# Swaps in a minibinder against Pseudomonas CdiI

The target is a CdiI immunity protein domain-containing protein from Pseudomonas.

Target sequence: MMLKDPFLNVPFDPSLKWFIGVFDVYDREQDLGEELEKYNPNEHADREELIKNYALSLDYLSYRHKYALVEALKCCLSDKDYDFQSLFEIGEGEAASWPRSEWYNLEKPRDFLADVYQFARIIWMEDLQKASLEDPSTW

Starting minibinder: RSLADLSDEERDGLADLLSRTYDRMSDRFVTYNFENGEPITPEAIDRFLARVAKAFDIAFEVMENGGNVENARIALSR

All structures here are modelled, and every reported effect on binding comes from a calculation rather than an experiment.

## p.Arg24Ile + p.Ala75Phe

This variant is a far poorer predicted binder than the starting design. Binder Arg24, in helix 1, lies against target Tyr26 and forms salt bridges with Asp27 and Glu29, which isoleucine cannot make. In helix 3, Ala75 touches target Phe7, where a bulky ring may not fit. The model finds no reliable placement, and either swap could be responsible.

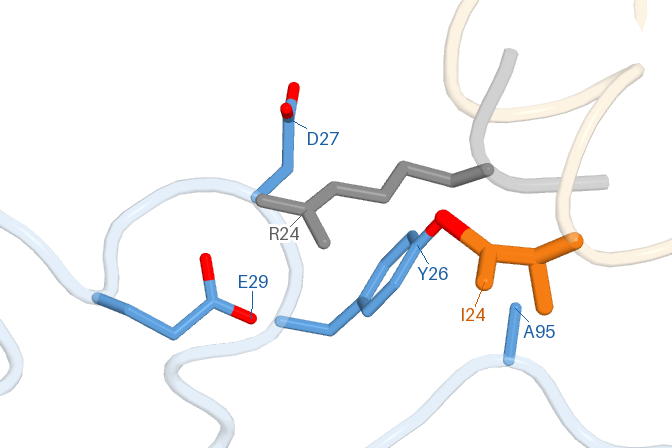
Binder p.Arg24Ile near target Tyr26, Asp27, Glu29 and Ala95, with the old side chain gray, the new one orange and target residues blue. In every panel, a dashed line is a polar contact in that particular model; the text goes by what most predictions agree on, which may be fewer bonds.

## p.Thr21Phe + p.Ser77Asn

Predicted affinity increases, and both swaps carry forward. Binder Thr21 only grazes target Asp27, whereas Phe21 rests against Tyr26 and Ala95. In helix 3, Ser77 hardly reaches target Asp24, but the longer Asn77 hydrogen-bonds to its backbone and also touches Tyr26. Engaging that tyrosine from two helices plausibly helps, though each swap's share is unknown.

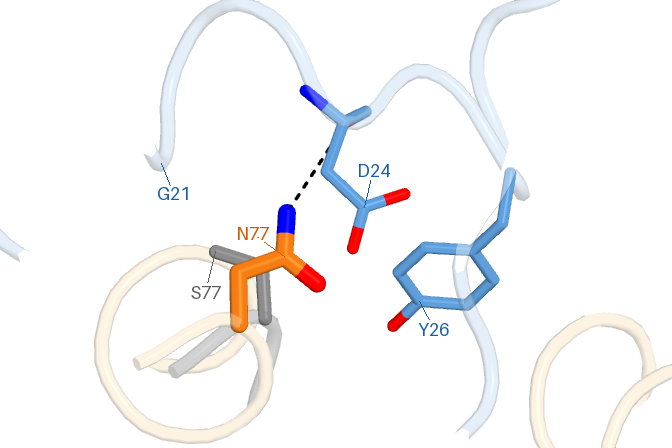
Binder p.Ser77Asn beside target Gly21, Asp24 and Tyr26.

## p.Phe21Thr + p.Arg51Asp + p.Asn77Ser

The calculation disfavors this variant relative to the best design so far. Undoing the previous swaps removes their contacts with target Tyr26, Ala95 and Asp24, and the binder shifts. In helix 2, Arg51 only brushes target Gly93, and Asp51 makes no lasting contact. The reversions could explain the decline, although an added negative charge near an acidic target loop may contribute.

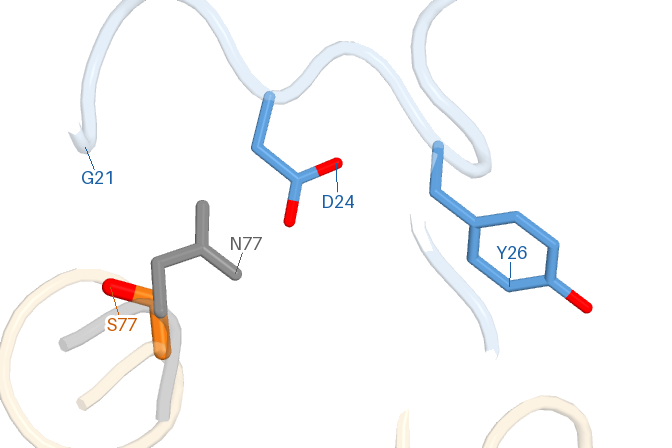
Binder p.Asn77Ser beside target Gly21, Asp24 and Tyr26.

## p.Leu17Glu

By the model, this variant is much less likely to bind, and its position on the target becomes uncertain. Binder Leu17, in helix 1, makes only glancing contact with target Tyr26 and Asp27. Glutamate may be repelled by Asp27, or the binder may need leucine's shape to hold its helices together.

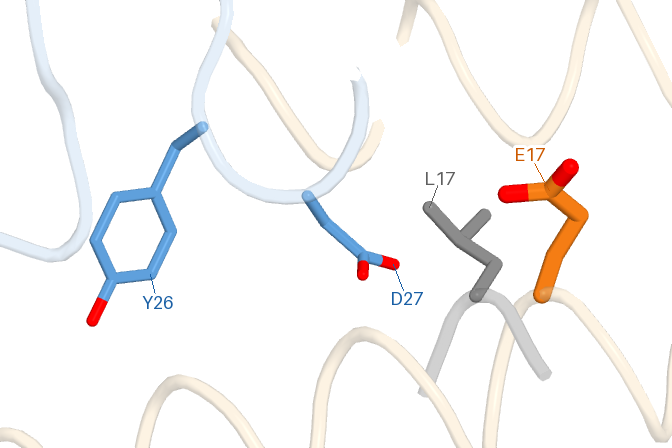
Binder p.Leu17Glu near target Tyr26 and Asp27.

## p.Arg24Glu + p.Asn33His + p.Asn71His

These swaps give a better predicted binder, which becomes the best design so far. Binder Arg24 by now touches target Tyr26 and Ala95 and hydrogen-bonds to Ser97; Glu24 keeps only the Tyr26 contact. In helix 1, His33 reaches target Glu92, where asparagine had no steady partner. In helix 3, His71 preserves the contact with target Phe7.

Binder Asn77 also gains a contact with target Gly21 and a hydrogen bond to Tyr26. The gain cannot be assigned to one swap, but arginine at position 24 is evidently dispensable here.

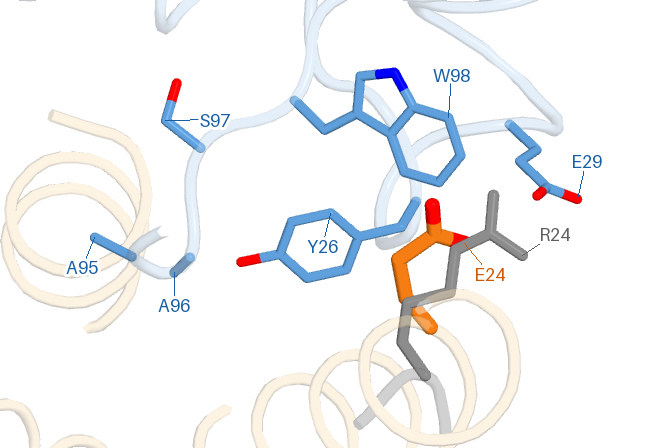
Binder p.Arg24Glu among target Tyr26, Glu29, Ala95, Ala96, Ser97 and Trp98.

## p.Arg51Leu + p.His71Arg

Predicted affinity decreases sharply, and no dependable complex emerges. Binder Arg51 sits at the edge of target Glu94, so leucine removes a positive charge near an acidic residue. Binder His71 lies against target Phe7, a spot that may suit a compact side chain better than a long, charged one. Either change could account for the loss.

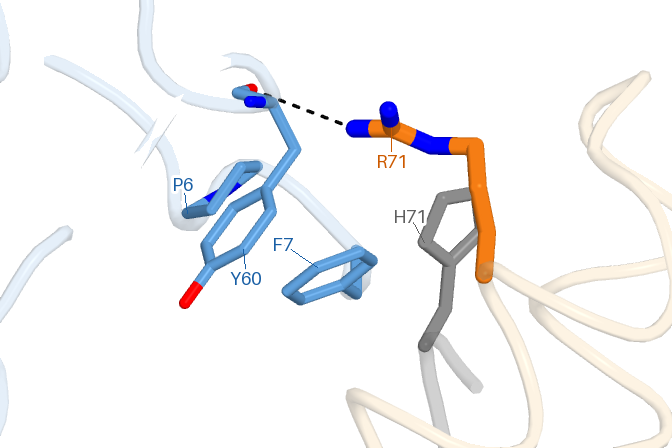
Binder p.His71Arg near target Pro6, Phe7 and Tyr60.

## p.Ala44Glu + p.Arg51Glu + p.Val62Ala

These helix 2 swaps are strongly disfavored by the calculation, which cannot settle on a placement. Binder Ala44 and Arg51 skim target Glu92 and Glu94, respectively, so glutamates here probably meet repulsion. Binder Val62 nestles against target Phe7 and Leu8, and alanine would cover less of that hydrophobic patch.

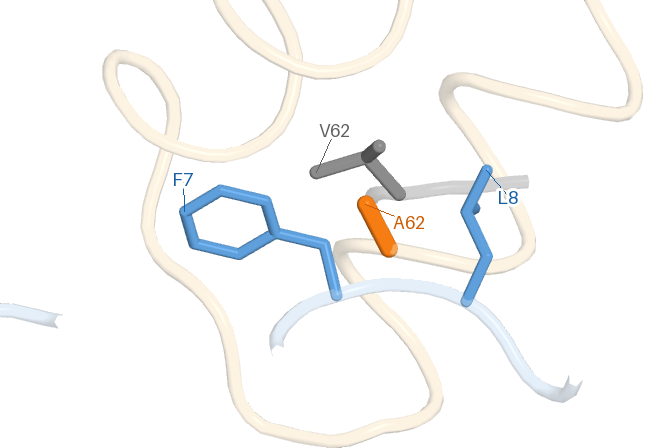
Binder p.Val62Ala beside target Phe7 and Leu8.

## p.Arg20Val + p.Leu76Ala + p.Arg78His

The result is a much poorer predicted binder with no trustworthy docking position. Binder Arg20 contacts target Asp27, while the terminal Arg78 forms a salt bridge with Asp5 and leans on Trp18. Valine and histidine lack arginine's reach and dependable positive charge. Binder Leu76 scarcely meets target Tyr26, though shortening it could loosen the binder's own packing.

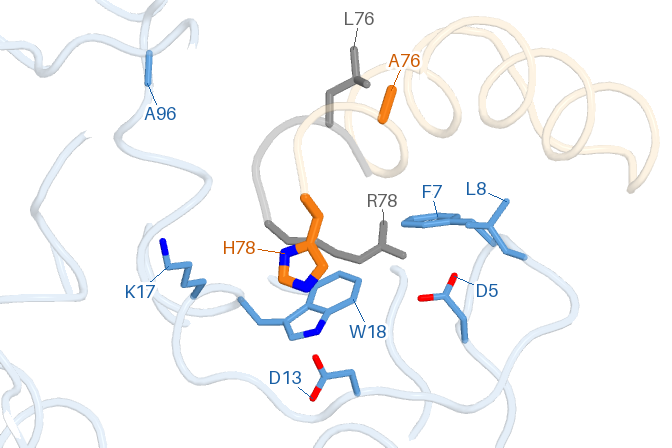
Binder p.Arg78His and p.Leu76Ala with target Asp5, Phe7, Leu8, Asp13, Lys17, Trp18 and Ala96.

## p.Gly67His

This variant is more likely to bind, by the model, and the swap is kept. Binder Gly67, in the loop between helices 2 and 3, has no steady target contact. His67 lays its ring against target Phe7. With only one residue changed, the gain belongs to this swap, probably because it covers more of that aromatic side chain.

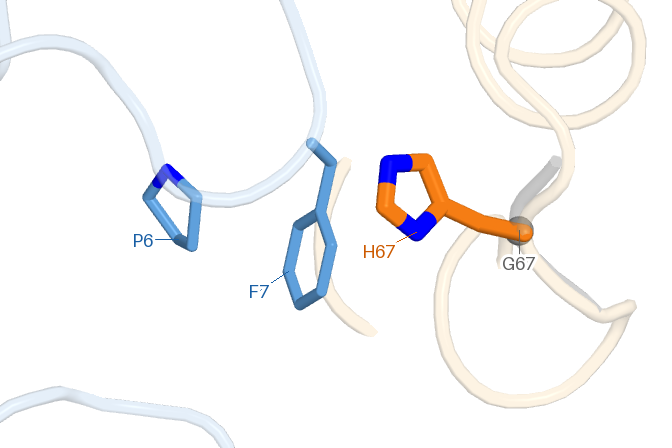
Binder p.Gly67His beside target Pro6 and Phe7.

## p.Leu17Phe + p.Val62Pro

Predicted affinity decreases steeply, leaving the complex poorly defined. Binder Leu17 now touches target Asp27, and phenylalanine may be too bulky for that space. Proline at position 62 lacks the backbone hydrogen-bond donor a helix needs, so it could distort helix 2 where valine meets target Phe7 and Leu8.

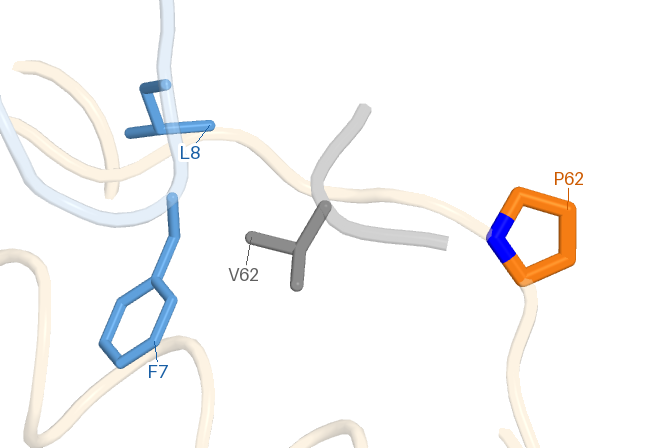
Binder p.Val62Pro near target Phe7 and Leu8, with the variant laid onto the earlier design's pose.

## p.Phe21Leu + p.Arg51Lys

The calculation heavily disfavors this pair and yields no convincing complex. Both swaps look conservative, but leucine lacks the flat ring that binder Phe21 sets against target Tyr26 and Ala95. Lysine keeps the charge of binder Arg51, which now contacts target Gly93, but loses its broad guanidinium group. Shape may matter at either site.

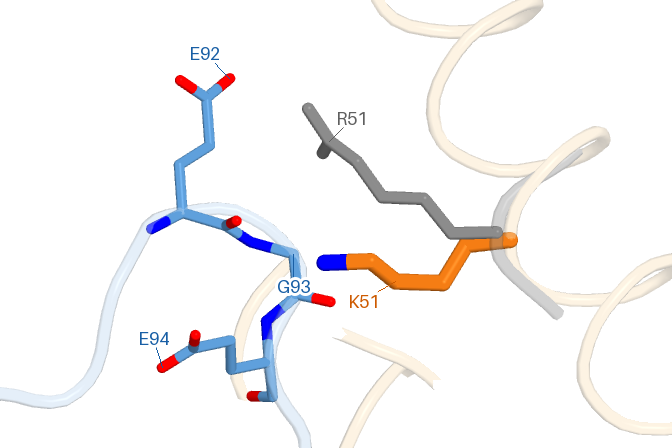
Binder p.Arg51Lys near target Glu92, Gly93 and Glu94, with the variant laid onto the earlier design's pose.

## p.Arg28Asn + p.Tyr32Val

By the model, these helix 1 swaps make binding far less likely. Binder Arg28 touches target Ile90, whereas Asn28 finds no stable partner here, and neither Tyr32 nor Val32 holds a steady contact. The binder shifts, pulling Leu17 off target Asp27 and Phe21 off Tyr26 and Ala95. Local contacts do little to explain so large a change.

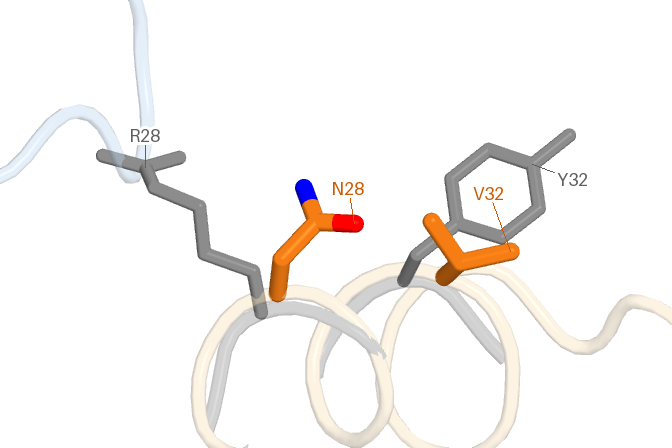
Binder p.Arg28Asn and p.Tyr32Val, with the old binder laid onto the new pose and no target residue close enough to draw.

## p.Arg28Asn + p.Glu64Lys

This pair is favored by the calculation and becomes the best design so far. Binder Asn28 keeps arginine's contact with target Ile90 and adds hydrogen bonds to the backbone of Glu94 and Ala96, a good use of a short amide. Position 64, in helix 2, has no steady contact before or after, though lysine might help through overall charge.

Elsewhere, binder Phe29 reaches target Glu92, His33 hydrogen-bonds to it and Leu17 meets Tyr26, while Arg51 leaves Gly93. Since Asn28 is accommodated here, the previous loss probably involves p.Tyr32Val, although neither swap is tested alone.

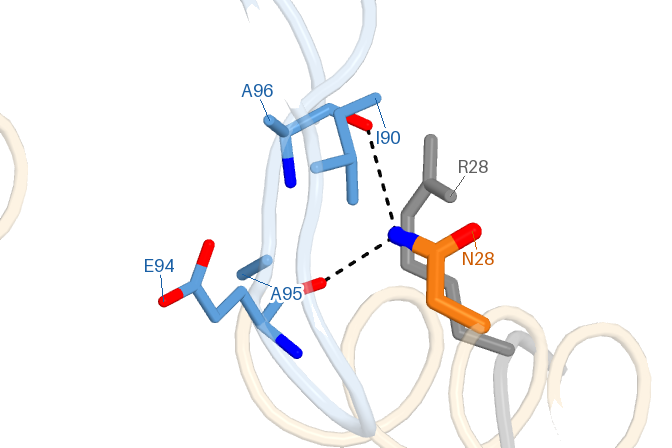
Binder p.Arg28Asn beside target Ile90, Glu94, Ala95 and Ala96.

## p.Phe29His + p.His71Lys

Predicted affinity decreases, and the binder adopts a different pose. In helix 1, Phe29 lies against target Glu92, whereas His29 meets Tyr26 and hydrogen-bonds to Asp27. Binder Lys71 keeps histidine's contact with target Phe7 and adds a hydrogen bond to the Pro6 backbone. The new bonds apparently do not compensate for leaving the earlier arrangement.

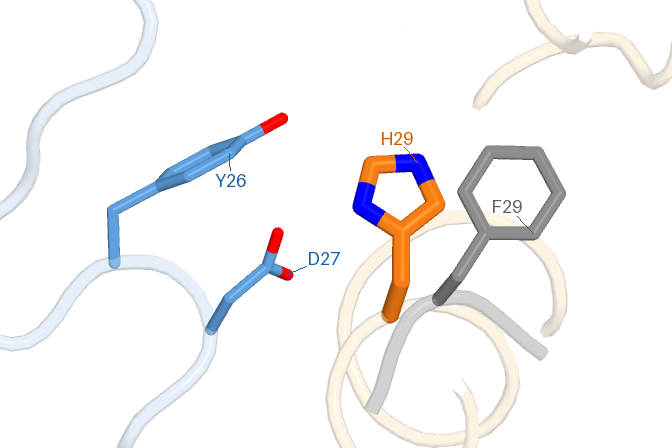
Binder p.Phe29His near target Tyr26 and Asp27, with the old binder laid onto the new pose.

## p.Ala44Ser

Predicted affinity is essentially unchanged, and the swap is not kept. Alanine and serine at this helix 2 position both just skim target Glu92, so the added hydroxyl seems to offer little.

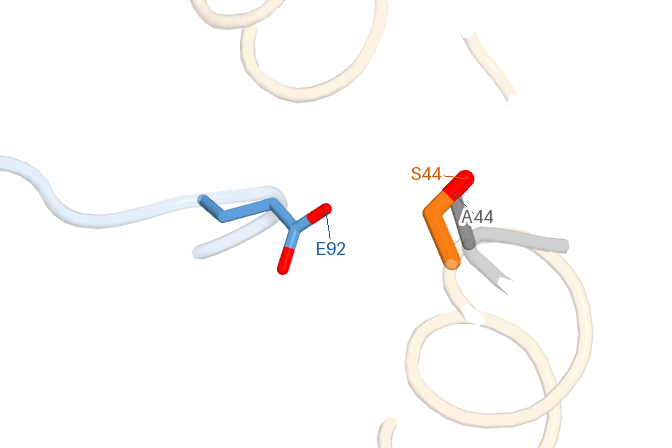
Binder p.Ala44Ser near target Glu92.

## p.Leu17Tyr + p.Glu24Leu + p.Glu70Trp

This variant is a substantially poorer predicted binder, and the model cannot place it reliably. Tyrosine may crowd the space where binder Leu17 meets target Tyr26 and Asp27. Leucine replaces the polar Glu24 against target Tyr26, Ala95 and Ala96. In helix 3, tryptophan cannot make the salt bridge that Glu70 forms with target Arg28. Any of these could contribute.

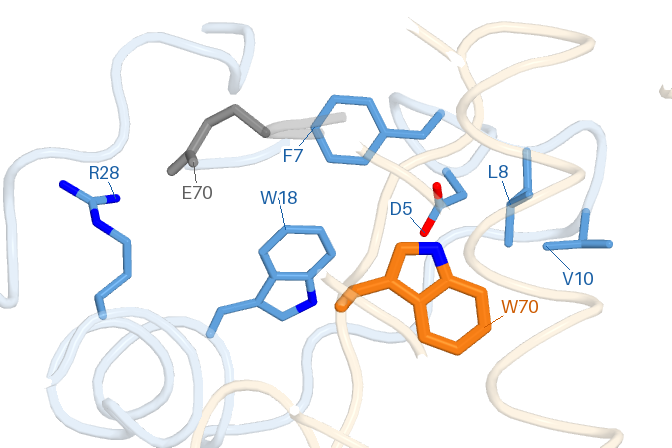
Binder p.Glu70Trp with target Asp5, Phe7, Leu8, Val10, Trp18 and Arg28, with the variant laid onto the earlier design's pose.

## p.Arg73Glu + p.Leu76Ile

The model rates these helix 3 swaps as much less likely to support binding. Binder Arg73 forms a salt bridge with target Asp27 and hydrogen-bonds to the Asp24 backbone, despite sitting near the like-charged target Arg28. Glu73 keeps none of these contacts, and Ile76 loses leucine's faint touch on target Tyr26.

The binder shifts: Glu24 and Met25 reach target Asp27 and Tyr26, while Leu17 and Arg20 lose their hold there. Charge reversal is the likelier cause, though it is not isolated.

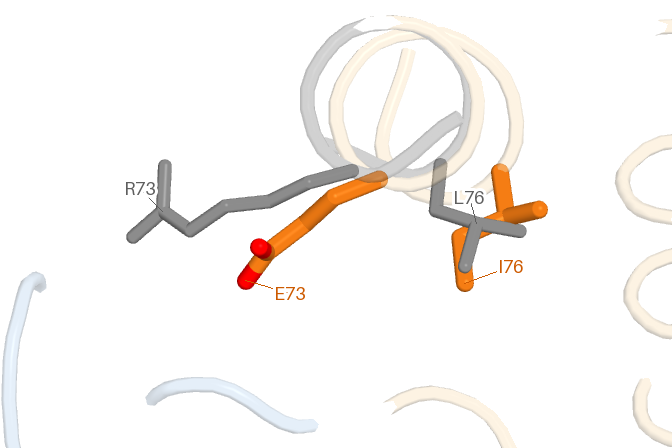
Binder p.Arg73Glu and p.Leu76Ile, with the old binder laid onto the new pose and no target residue close enough to draw.

## The final design

The best design overall carries p.Thr21Phe + p.Arg24Glu + p.Arg28Asn + p.Asn33His + p.Glu64Lys + p.Gly67His + p.Asn71His + p.Ser77Asn. It is a far better predicted binder than the starting design, with a confidently modelled interface.

Final sequence: RSLADLSDEERDGLADLLSRFYDEMSDNFVTYHFENGEPITPEAIDRFLARVAKAFDIAFEVMKNGHNVEHARIALNR

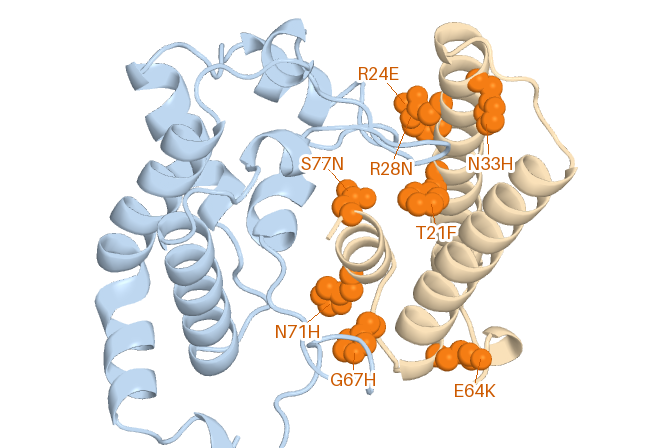
The whole final complex, with the target pale blue, the binder pale orange and side chains that differ from the start as orange spheres.

## What the target wants

The predictions favor enclosing target Phe7 with hydrophobic side chains and compact rings: binder Val62, His67, His71 and Ile74, with Asn65 bonding to its backbone. Nearby, binder Arg78 pairs with target Asp5 and rests on Trp18.

Around target Tyr26, they favor leucine at binder position 17, an aromatic ring at 21, glutamate at 24 and a hydrogen-bonding amide at 77. Binder Arg20 and Arg73 complement target Asp27, while Glu70 pairs with target Arg28.

Along the target loop from Ile90 to Ala96, the favored design uses binder Asn28 for backbone hydrogen bonds. It surrounds target Glu92 with the rings of Phe29, Tyr32 and His33, a salt bridge from Arg47 and a bond from Arg51 to the target backbone.

The calculations argue against acidic residues at binder positions 17, 51 and 73, bulkier rings at 17, alanine or proline at 62, long basic side chains at 71, and giving up Phe21, Tyr32 or Arg51. Apart from p.Leu17Glu, these warnings come from combined swaps and remain tentative.